# Sequence edits in an antibody Fv against a DUF2750 domain-containing protein

The target was a DUF2750 domain-containing protein.

Target sequence: MSTVEIEVANFYREVAQTQTIWSIKDDVGFPAPIGGKGKRAMPFWSSKARAAEEIANVPSFKGFEPVAIAWDVFTQQMLPGMERDGLLAGVNWSSITAVSVDVTPSELKASVEQAVQQ

Starting Fv, with heavy (HC) and light (LC) chains each numbered sequentially: VH: QVQLQQPGAELVKPGASVKLSCKASGYTFTFYNVHWVKQRPGHGLEWIGEIDTASGKTNYNEKIQKKATLTADKSSSTAFMQLSSLTSEDSAVYYCARLTGYDDDPVWGAGTTVTVSS VL: DILLTQSPAILSVSPGERVSFSCRASQSVGIFLHWYQQRTNGSPRLLIKYVKELASGIPSRFSGSGSGTDFTLSINSVESEDIANYYCQQNYNLVRTFGSGTKLEIK

Predicted starting complex, target first:
């Protein structure tokens, strides 16, 4: 398995276990940069440490802080708005290991929920 | 500090065009869409549309006669709205705003008062 | 497009009174209903997000309730600084819409 495949699998498993998804936020909101598929993506991580590492290595993320989001808050509040606006979700983005996977919010939800059943 | 800066006033003649500016500071401009909102004297708020500041893709309120053309300049972190074929019904305050709706707070400009005098 | 109808157009109350603002949507907007305050010569200011969640820095005298198509903003003890127009706003659809507004006056 590639590093990318391992990190994506870890994302789903760890979010399922902790019922927590991580993002980054400045004083007022979450960023939605252009991702690897040429569409806006809001980045998410399966741990605080991963989010903090990416902040430290990406100059345009200066001023952002890791924020924990309860899984039910993500699925009930953020996911519908992201789908309305056609946003993708970044999965464990890492400039160090070259992880740049973007998925739809619905795919992200389905994959985490499948990992819960295991 | 996240800010959107707008000029205070524009005086224009009927039939003319005007280009309103909205300069962002304190955040990465391309991470967020910019929205525009109209408010005529004695009336409520009316959403005009939005621009994806990274790609230039726009969405407009189709209910309103399309008078607006939205553009963005990444190098100056400035969004623009050009209003054309102005009439007295276009006299209003025009706000730019960073409206996300993903459990974050919006940022509003102070508004530009456009006066169309015959 | 989703029409938001606010009533009444004007509320006139004494300081310290409880006041409620009504917003009705032409179709269900789920939880995607938010409330804004706009003072004279000011920009809109977010008060309540997702029907009932206070925005940052908003006093606890403000509250929101409702679901689906019928929503209420309440101030449990009106203060002089609350003189403003109040708007509901939906972002259920891509095309955002605002309500017609209710003006709060102090007697």
């Amino acid at each position: 398995m590639s590093t990318v495949e391992i990190e994506v699998a870890n994302f789903y498993r760890e979010v399922a276990q902790t019922q927590t998804i991580w993002s980054i936020k400045d004083d007022v909101g979450f960023p939605a940069p252009i991702g690897g598929k040429g569409k806006r993506a809001m980045p998410f991580w399966s741990s605080k440490a991963r989010a903090a590492e990416e902040i430290a290595n990406v100059p345009s993320f200066k001023g952002f802080e890791p924020v924990a989001i309860a899984w039910d808050v993500f699925t009930q509040q953020m996911l519908p708005g992201m789908e309305r606006d056609g946003l993708l979700a970044g999965v464990n983005w890492s400039s160090i290991t070259a992880v740049s996977v973007d998925v739809t919010p619905s795919e992200l939800k389905a994959s985490v929920e499948q990992a819960v059943q295991q | 500090q996240v800010q959107l800066q707008q000029p205070g006033a524009e005086l224009v003649k009927p039939g003319a065009s005007v280009k309103l500016s909205c300069k962002a500071s304190g955040y990465t401009f391309t991470f967020y869409n910019v929205h525009w909102v109209k408010q005529r004297p004695g009336h409520g708020l009316e959403w005009i549309g939005e621009i994806d500041t990274a790609s230039g893709k726009t969405n407009y309120n189709e209910k309103i006669q399309k008078k607006a053309t939205l553009t963005a300049d990444k190098s100056s972190s400035t969004a623009f709205m050009q209003l054309s074929s102005l009439t007295s019904e276009d006299s209003a305050v025009y706000y730019c705003a960073r409206l996300t709706g993903y459990d974050d707070d919006p940022v509003w400009g102070a508004g530009t008062t456009v006066t169309v005098s015959s | 497009d989703i029409l938001l109808t606010q009533s009444p157009a004007i509320l006139s109350v004494s300081p310290g009174e409880r006041v409620s603002f009504s917003c009705r949507a032409s179709q269900s907007v789920g939880i995607f209903l938010h409330w804004y305050q706009q003072r004279t010569n000011g920009s809109p200011r977010l008060l309540i997000k997702y029907v009932k969640e206070l925005a940052s820095g908003i006093p606890s005298r403000f509250s929101g309730s409702g679901s689906g198509t019928d929503f209420t903003l309440s101030i449990n003890s009106v203060e002089s600084e609350d003189i403003a127009n109040y708007y509901c706003q939906q972002n259920y659809n891509l095309v955002r819409t605002f309500g017609s507004g209710t003006k709060l006056e102090i007697k």

All structures and binding effects were predicted rather than measured, and may be mistaken.

## CDR-H1, CDR-H2 and the target loops

When HC F31E and LC F32K were made together, the Fv was predicted to bind far more weakly. In CDR-H1, HC F31 had rested against target P31, P33, S60, F61 and F64, while LC F32 in CDR-L1 had covered target P80. The variant could not be placed reliably. Charges probably suited these largely nonpolar surfaces poorly, although the two effects could not be separated.

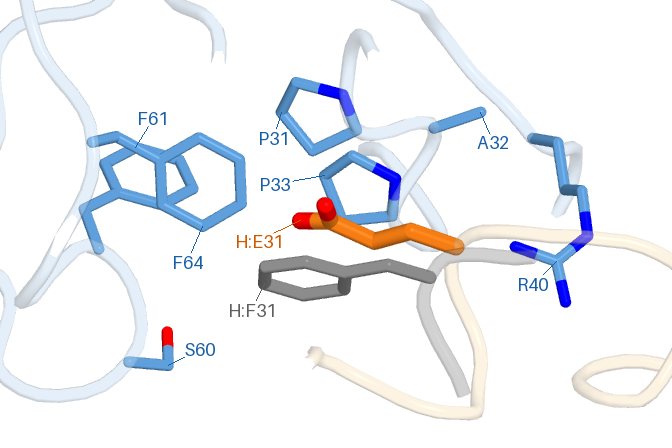
HC F31E laid onto the parent pose near target P31, P33, F61 and F64, with the old side chain gray, the new one orange and target residues blue. These views use one predicted model apiece and draw its polar contacts as dashes; only those that persist from model to model count as bonds in the text.

The HC T53E variant was expected to bind less tightly than the parent sequence. This CDR-H2 threonine had hydrogen-bonded to target R40, and glutamate formed a salt bridge instead, while HC D104 lost touch with target G29. The contacts did not clearly explain the loss, though a second carboxylate beside HC D52, already paired with that arginine, may have been costly to desolvate.

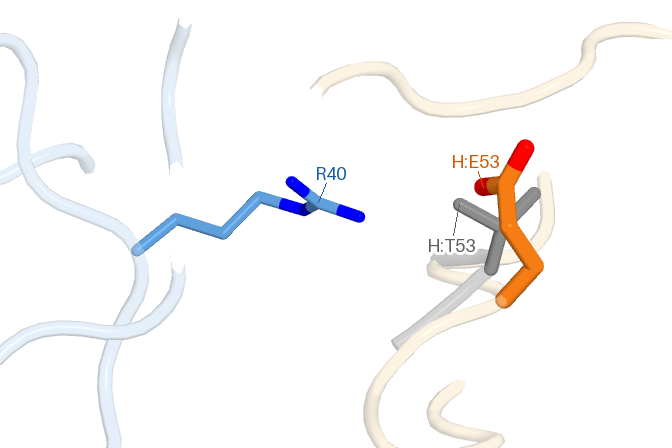
HC T53E beside target R40.

In this Fv, HC Y27K with HC Y32I greatly reduced predicted binding. Within CDR-H1, HC Y27 had only grazed target D26, whereas HC Y32 had hydrogen-bonded to the backbone of target G29 and lain against target F30 and P31. No dependable binding mode emerged. Isoleucine lacks both the ring and the hydroxyl, but the lysine may also have disturbed the loop.

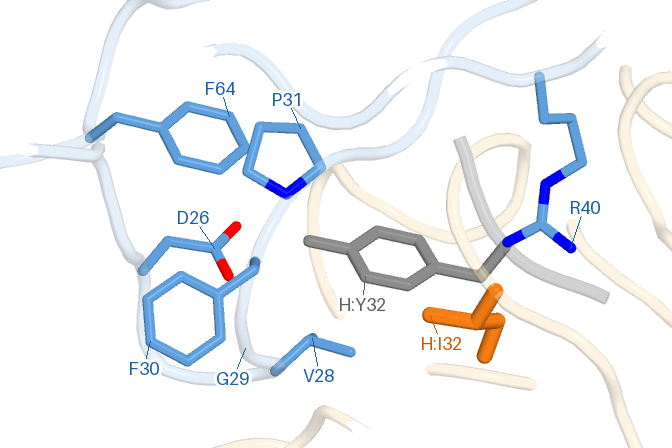
HC Y32I with target G29, F30 and P31.

## CDR-H3 and the light chain at the target helix

HC Y102P was predicted to leave the Fv better able to bind. The CDR-H3 tyrosine had contacted target M42, G81, M82, D85 and L87, with a hydrogen bond to D85. Proline gave up the last two residues but kept the others and reached target M78, while LC F32 gained contact with target G81 and R84. A compact, rigid ring appeared to suit this methionine-rich patch, and the variant became the parent sequence.

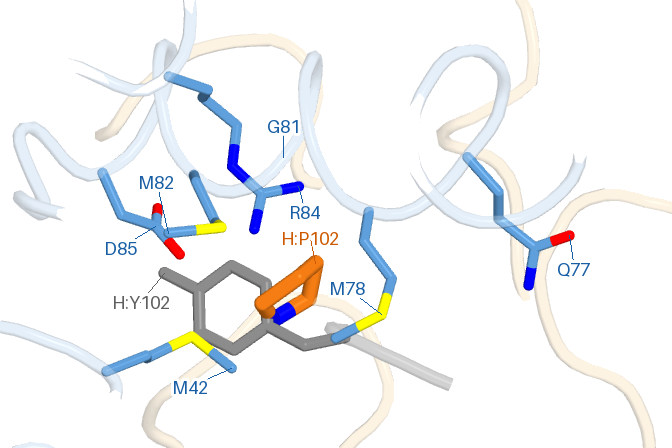
HC Y102P with target M42, M78, G81, M82 and D85.

The computed outcome of HC Y32E with LC Y50T was a large loss of binding. HC Y32 had lain on target F30 and P31 and hydrogen-bonded to the F30 backbone, and LC Y50 in CDR-L2 had leaned on target Q77. With both rings removed, the model found no convincing complex, and either edit could have been responsible.

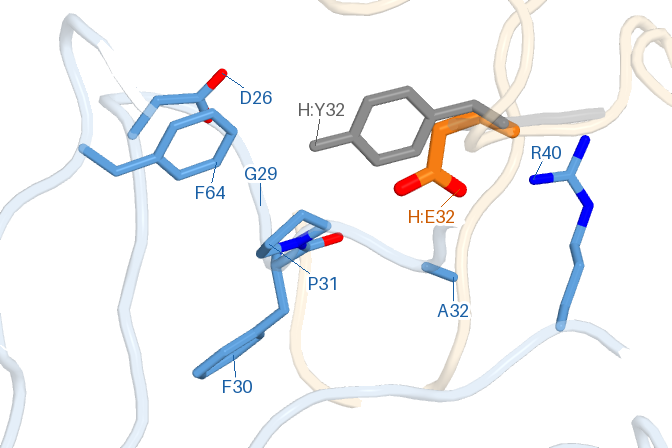
HC Y32E laid onto the parent pose near target F30 and P31.

With HC D104N and LC F32R in place, the Fv was expected to bind less well. The CDR-H3 asparagine preserved the aspartate's contact with target G29 and its hydrogen bond to the target F30 backbone. At LC 32, arginine kept target P80 and bonded to the target Q77 backbone, but lost G81 and brought positive charge close to target R84. Repulsion was a plausible, though unisolated, cause.

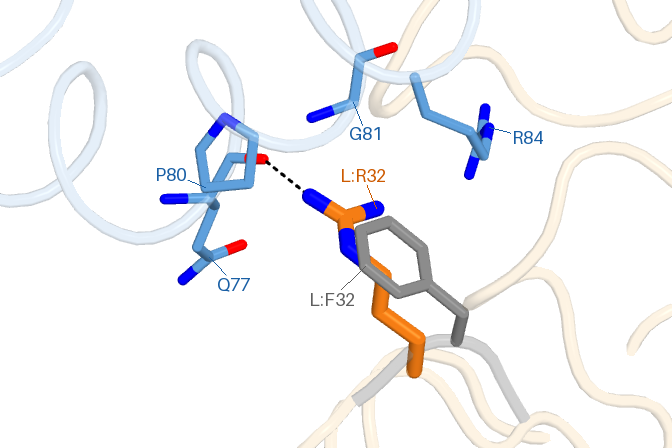
LC F32R with target Q77, P80, G81 and R84.

## CDR-H1 and the target's proline and phenylalanine cluster

The HC F31S variant had a far lower predicted affinity than the parent sequence. A small, polar serine could not replace the ring that had spanned target P31, P33, S60, F61 and F64, and the Fv no longer settled into a credible position. Because this edit was made alone, it pointed directly to HC F31 as an anchor.

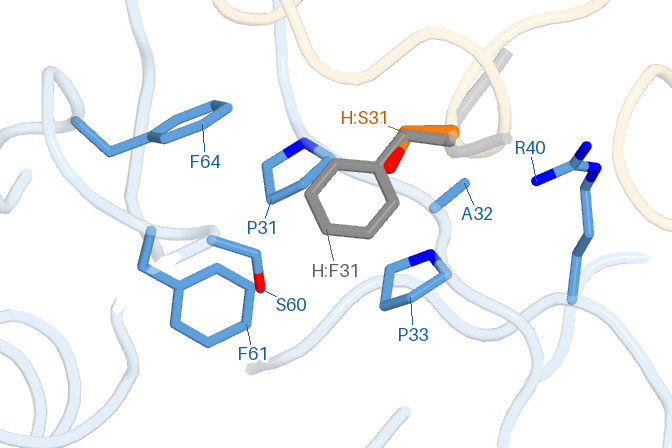
HC F31S laid onto the parent pose near target P31, P33, F61 and F64.

Together, HC F31P and HC Y32F sharply reduced modelled binding. The Fv adopted a different pose, in which the proline met target V67 and the phenylalanine met target V73, away from the sites around target P31. Loss of the anchoring ring, loss of the tyrosine hydroxyl and proline's constraint on the backbone could each have contributed.

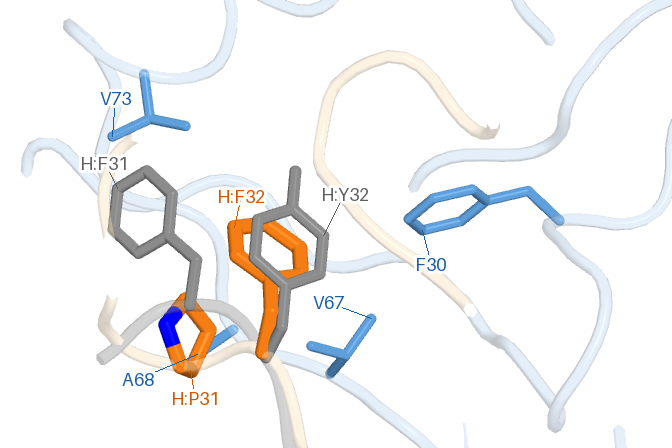
HC F31P and HC Y32F near target V67 and V73, with the parent Fv laid onto the variant's pose.

The combination of HC F31V and HC D105Y was predicted to leave the Fv much less able to bind. HC D105 in CDR-H3 had shared a backbone hydrogen bond with target V28, but the variant yielded no trustworthy pose in which to follow it. Valine, although hydrophobic, was probably too short to span the surface that HC F31 had covered; the tyrosine's share of the loss remained unknown.

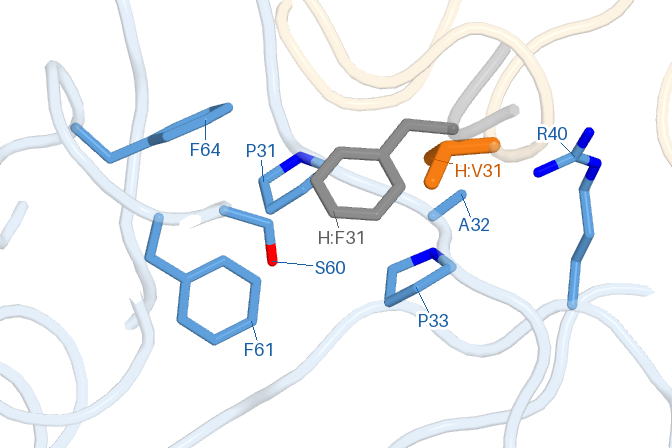
HC F31V laid onto the parent pose near target P31, P33, F61 and F64.

## The surroundings of target R84 and R40

The predicted outcome of HC P102A with LC F32E was essentially no change in binding. Alanine retained only target M42 from the proline's patch. Glutamate exchanged the ring's contacts with target P80, G81 and R84 for a salt bridge to R84. The favorable charge may have offset the lost nonpolar surface, and the parent sequence was retained.

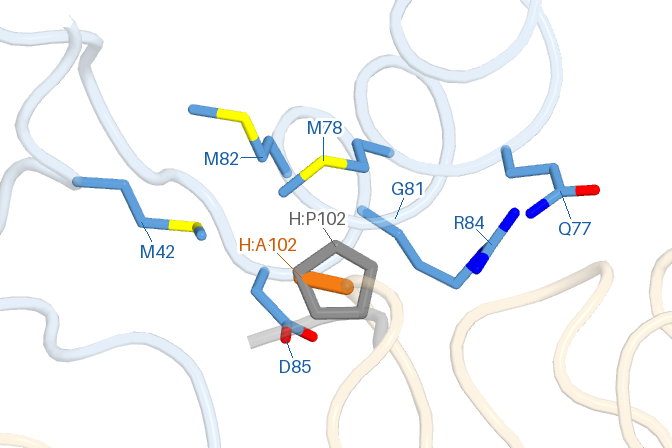
HC P102A with target M42, M78, G81 and M82.

When HC D104E and LC F32Y were introduced, the Fv was computed to bind far worse. The longer glutamate held no stable target contact, losing the aspartate's hold on target G29 and F30, and the backbone bond between HC D105 and target V28 also disappeared. Tyrosine kept target P80 and G81 and bonded to the G81 backbone, but lost R84. Disruption of CDR-H3 seemed the likelier cause, although neither edit was tested alone.

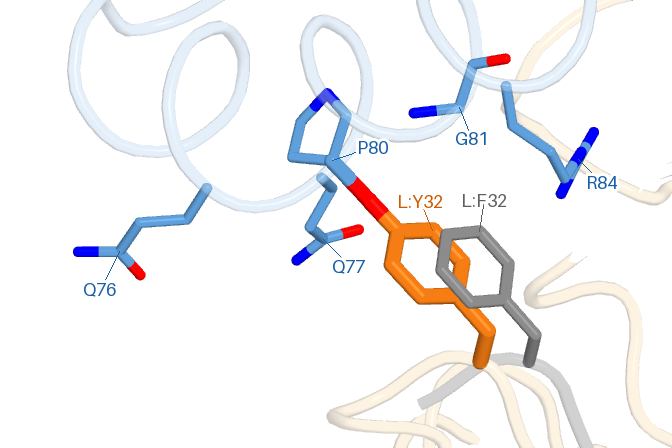
LC F32Y with target P80, G81 and R84.

The variant carrying HC D52N and LC Y92T was predicted to bind more tightly than the parent sequence. In CDR-H2, the salt bridge to target R40 became a neutral hydrogen bond, and the HC Y32 backbone also engaged that arginine. In CDR-L3, the tyrosine had scarcely reached target R84, whereas the threonine bonded to it through its backbone. Credit could not be divided, but R40 apparently did not require an acidic partner. Both edits were carried forward.

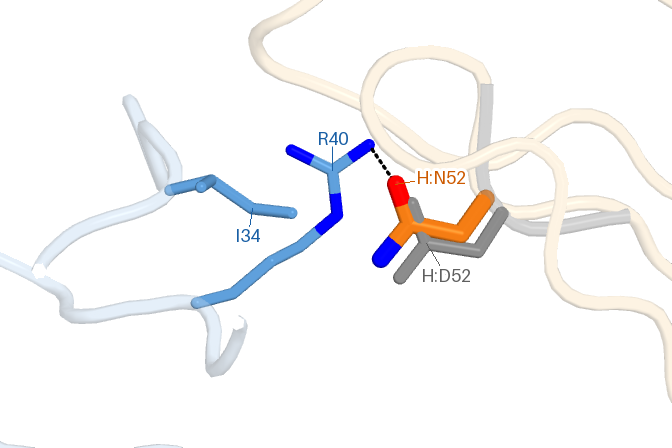
HC D52N with target I34 and R40.

## CDR-H3 around target M42

In this background, HC G101F with LC N91D reduced predicted binding. Both original residues had made only marginal contact. The new CDR-H3 phenylalanine lay against target M42, M78, G81, M82 and L87, and the CDR-L3 aspartate formed a salt bridge with target R84. However, HC P102 lost target M82, HC F31 lost its backbone bond to target A32, and HC R98 lost its salt bridge to target D26. The ring may have competed for the proline's patch.

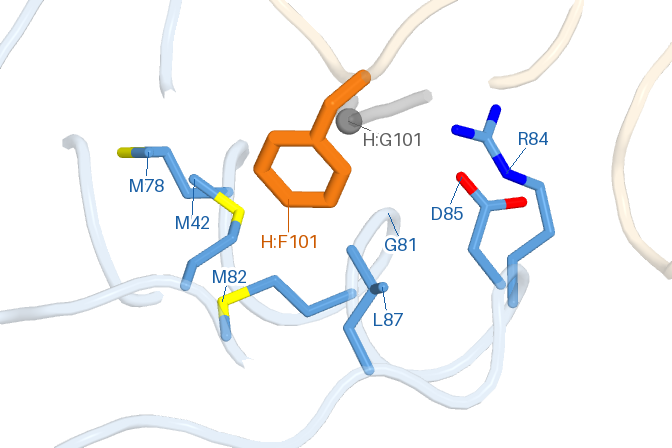
HC G101F with target M42, M78, G81, M82 and L87.

HC T100G with HC G101F was expected to leave the Fv better able to bind. HC 100 made little contact before or after, but the phenylalanine now lay against target P31, A32, R40, M42 and L87 and formed a backbone hydrogen bond with target F30. HC Y32 also gained contacts with target D26, G29 and F64. Glycine may have freed the loop to seat the ring clear of the proline, although the preceding variant had also differed at LC 91. This pair entered the parent sequence.

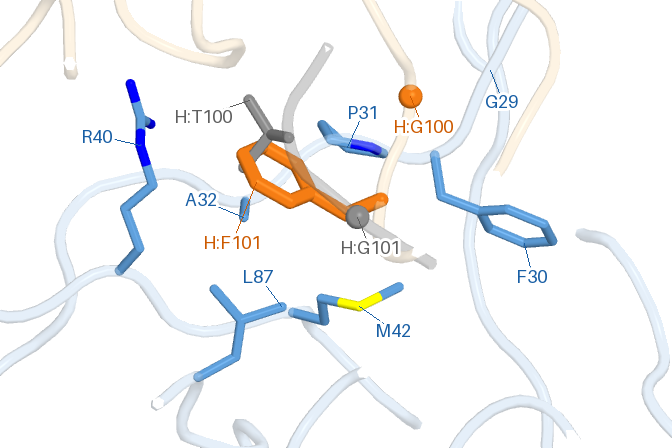
HC T100G and HC G101F with target F30, P31, A32, R40, M42 and L87.

The modelled outcome of HC P102Y with HC D105M was a loss of binding. Tyrosine shifted toward target Q77 and M78, abandoning the proline's contacts with M42, G81, M82 and R84. Methionine kept the aspartate's contact with target V28 and added a backbone bond, but HC Y32 lost its recent gains. The result agreed with the earlier preference for proline without isolating it.

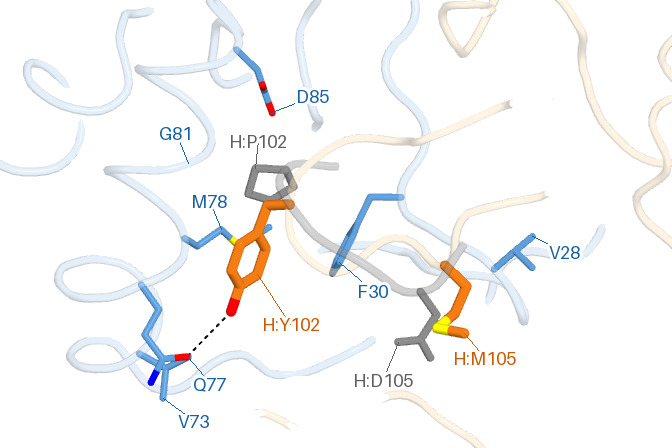
HC P102Y and HC D105M with target V28, Q77 and M78.

Once HC T30G and HC P102I were made, the Fv was predicted to bind much more weakly. The CDR-H1 glycine preserved the threonine's backbone bond to target R40. Isoleucine kept target M78, G81 and M82 but lost M42 and R84, and HC F101 lost its backbone bond to target F30. A branched residue may have distorted CDR-H3, or glycine may have loosened CDR-H1.

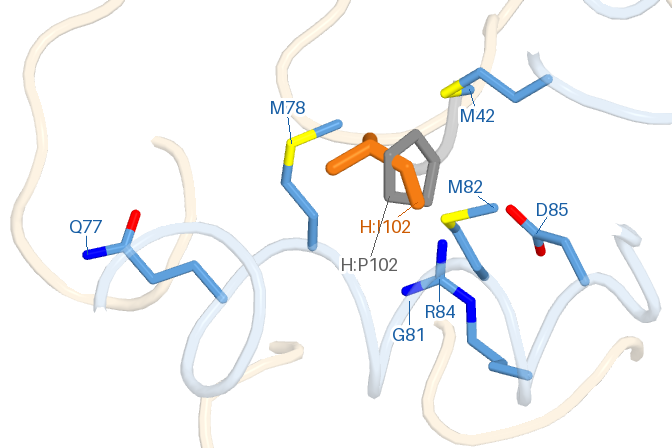
HC P102I with target M42, M78, G81, M82 and R84.

## Requirements of the interface

The best design carried HC D52N, T100G, G101F and Y102P together with LC Y92T. It was predicted to bind far better than the starting Fv, through a confidently modelled interface.

Final sequence: VH: QVQLQQPGAELVKPGASVKLSCKASGYTFTFYNVHWVKQRPGHGLEWIGEINTASGKTNYNEKIQKKATLTADKSSSTAFMQLSSLTSEDSAVYYCARLGFPDDDPVWGAGTTVTVSS VL: DILLTQSPAILSVSPGERVSFSCRASQSVGIFLHWYQQRTNGSPRLLIKYVKELASGIPSRFSGSGSGTDFTLSINSVESEDIANYYCQQNTNLVRTFGSGTKLEIK

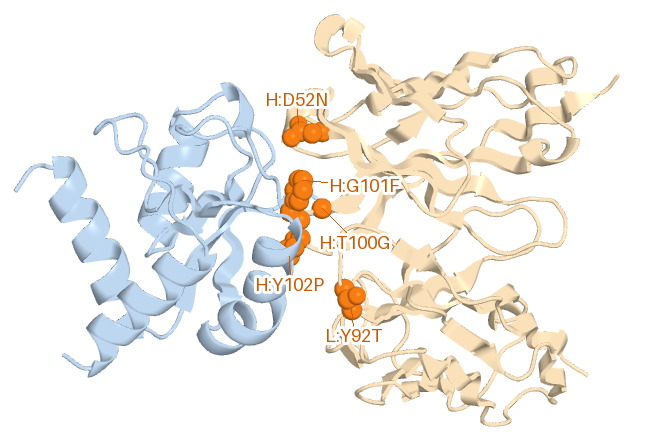
The final complex, with the target pale blue, the Fv pale orange and side chains that differ from the start shown as orange spheres.

The predictions favored an aromatic core: phenylalanine at HC 31 against target P31, P33, F61 and F64, tyrosine at HC 32 along target G29 to P31, and phenylalanine at HC 101, accompanied by glycine at HC 100, against target A32, M42 and L87. Compact proline was preferred at HC 102, on target M42, M78 and M82. Around this core, the best design met target R40 with backbone groups and neutral polar side chains, including HC N52 and T53, and held the target G29 and F30 loop with a short aspartate at HC 104. LC F32 covered the helix at target P80 to R84.

The predictions argued most directly against losing the HC 31 ring, adding an acid at HC 53 and keeping tyrosine at HC 102. On the weaker evidence of paired edits, they also disfavored replacing HC Y32, lengthening HC D104, introducing isoleucine at HC 102 and placing a positive charge at LC 32, beside target R84.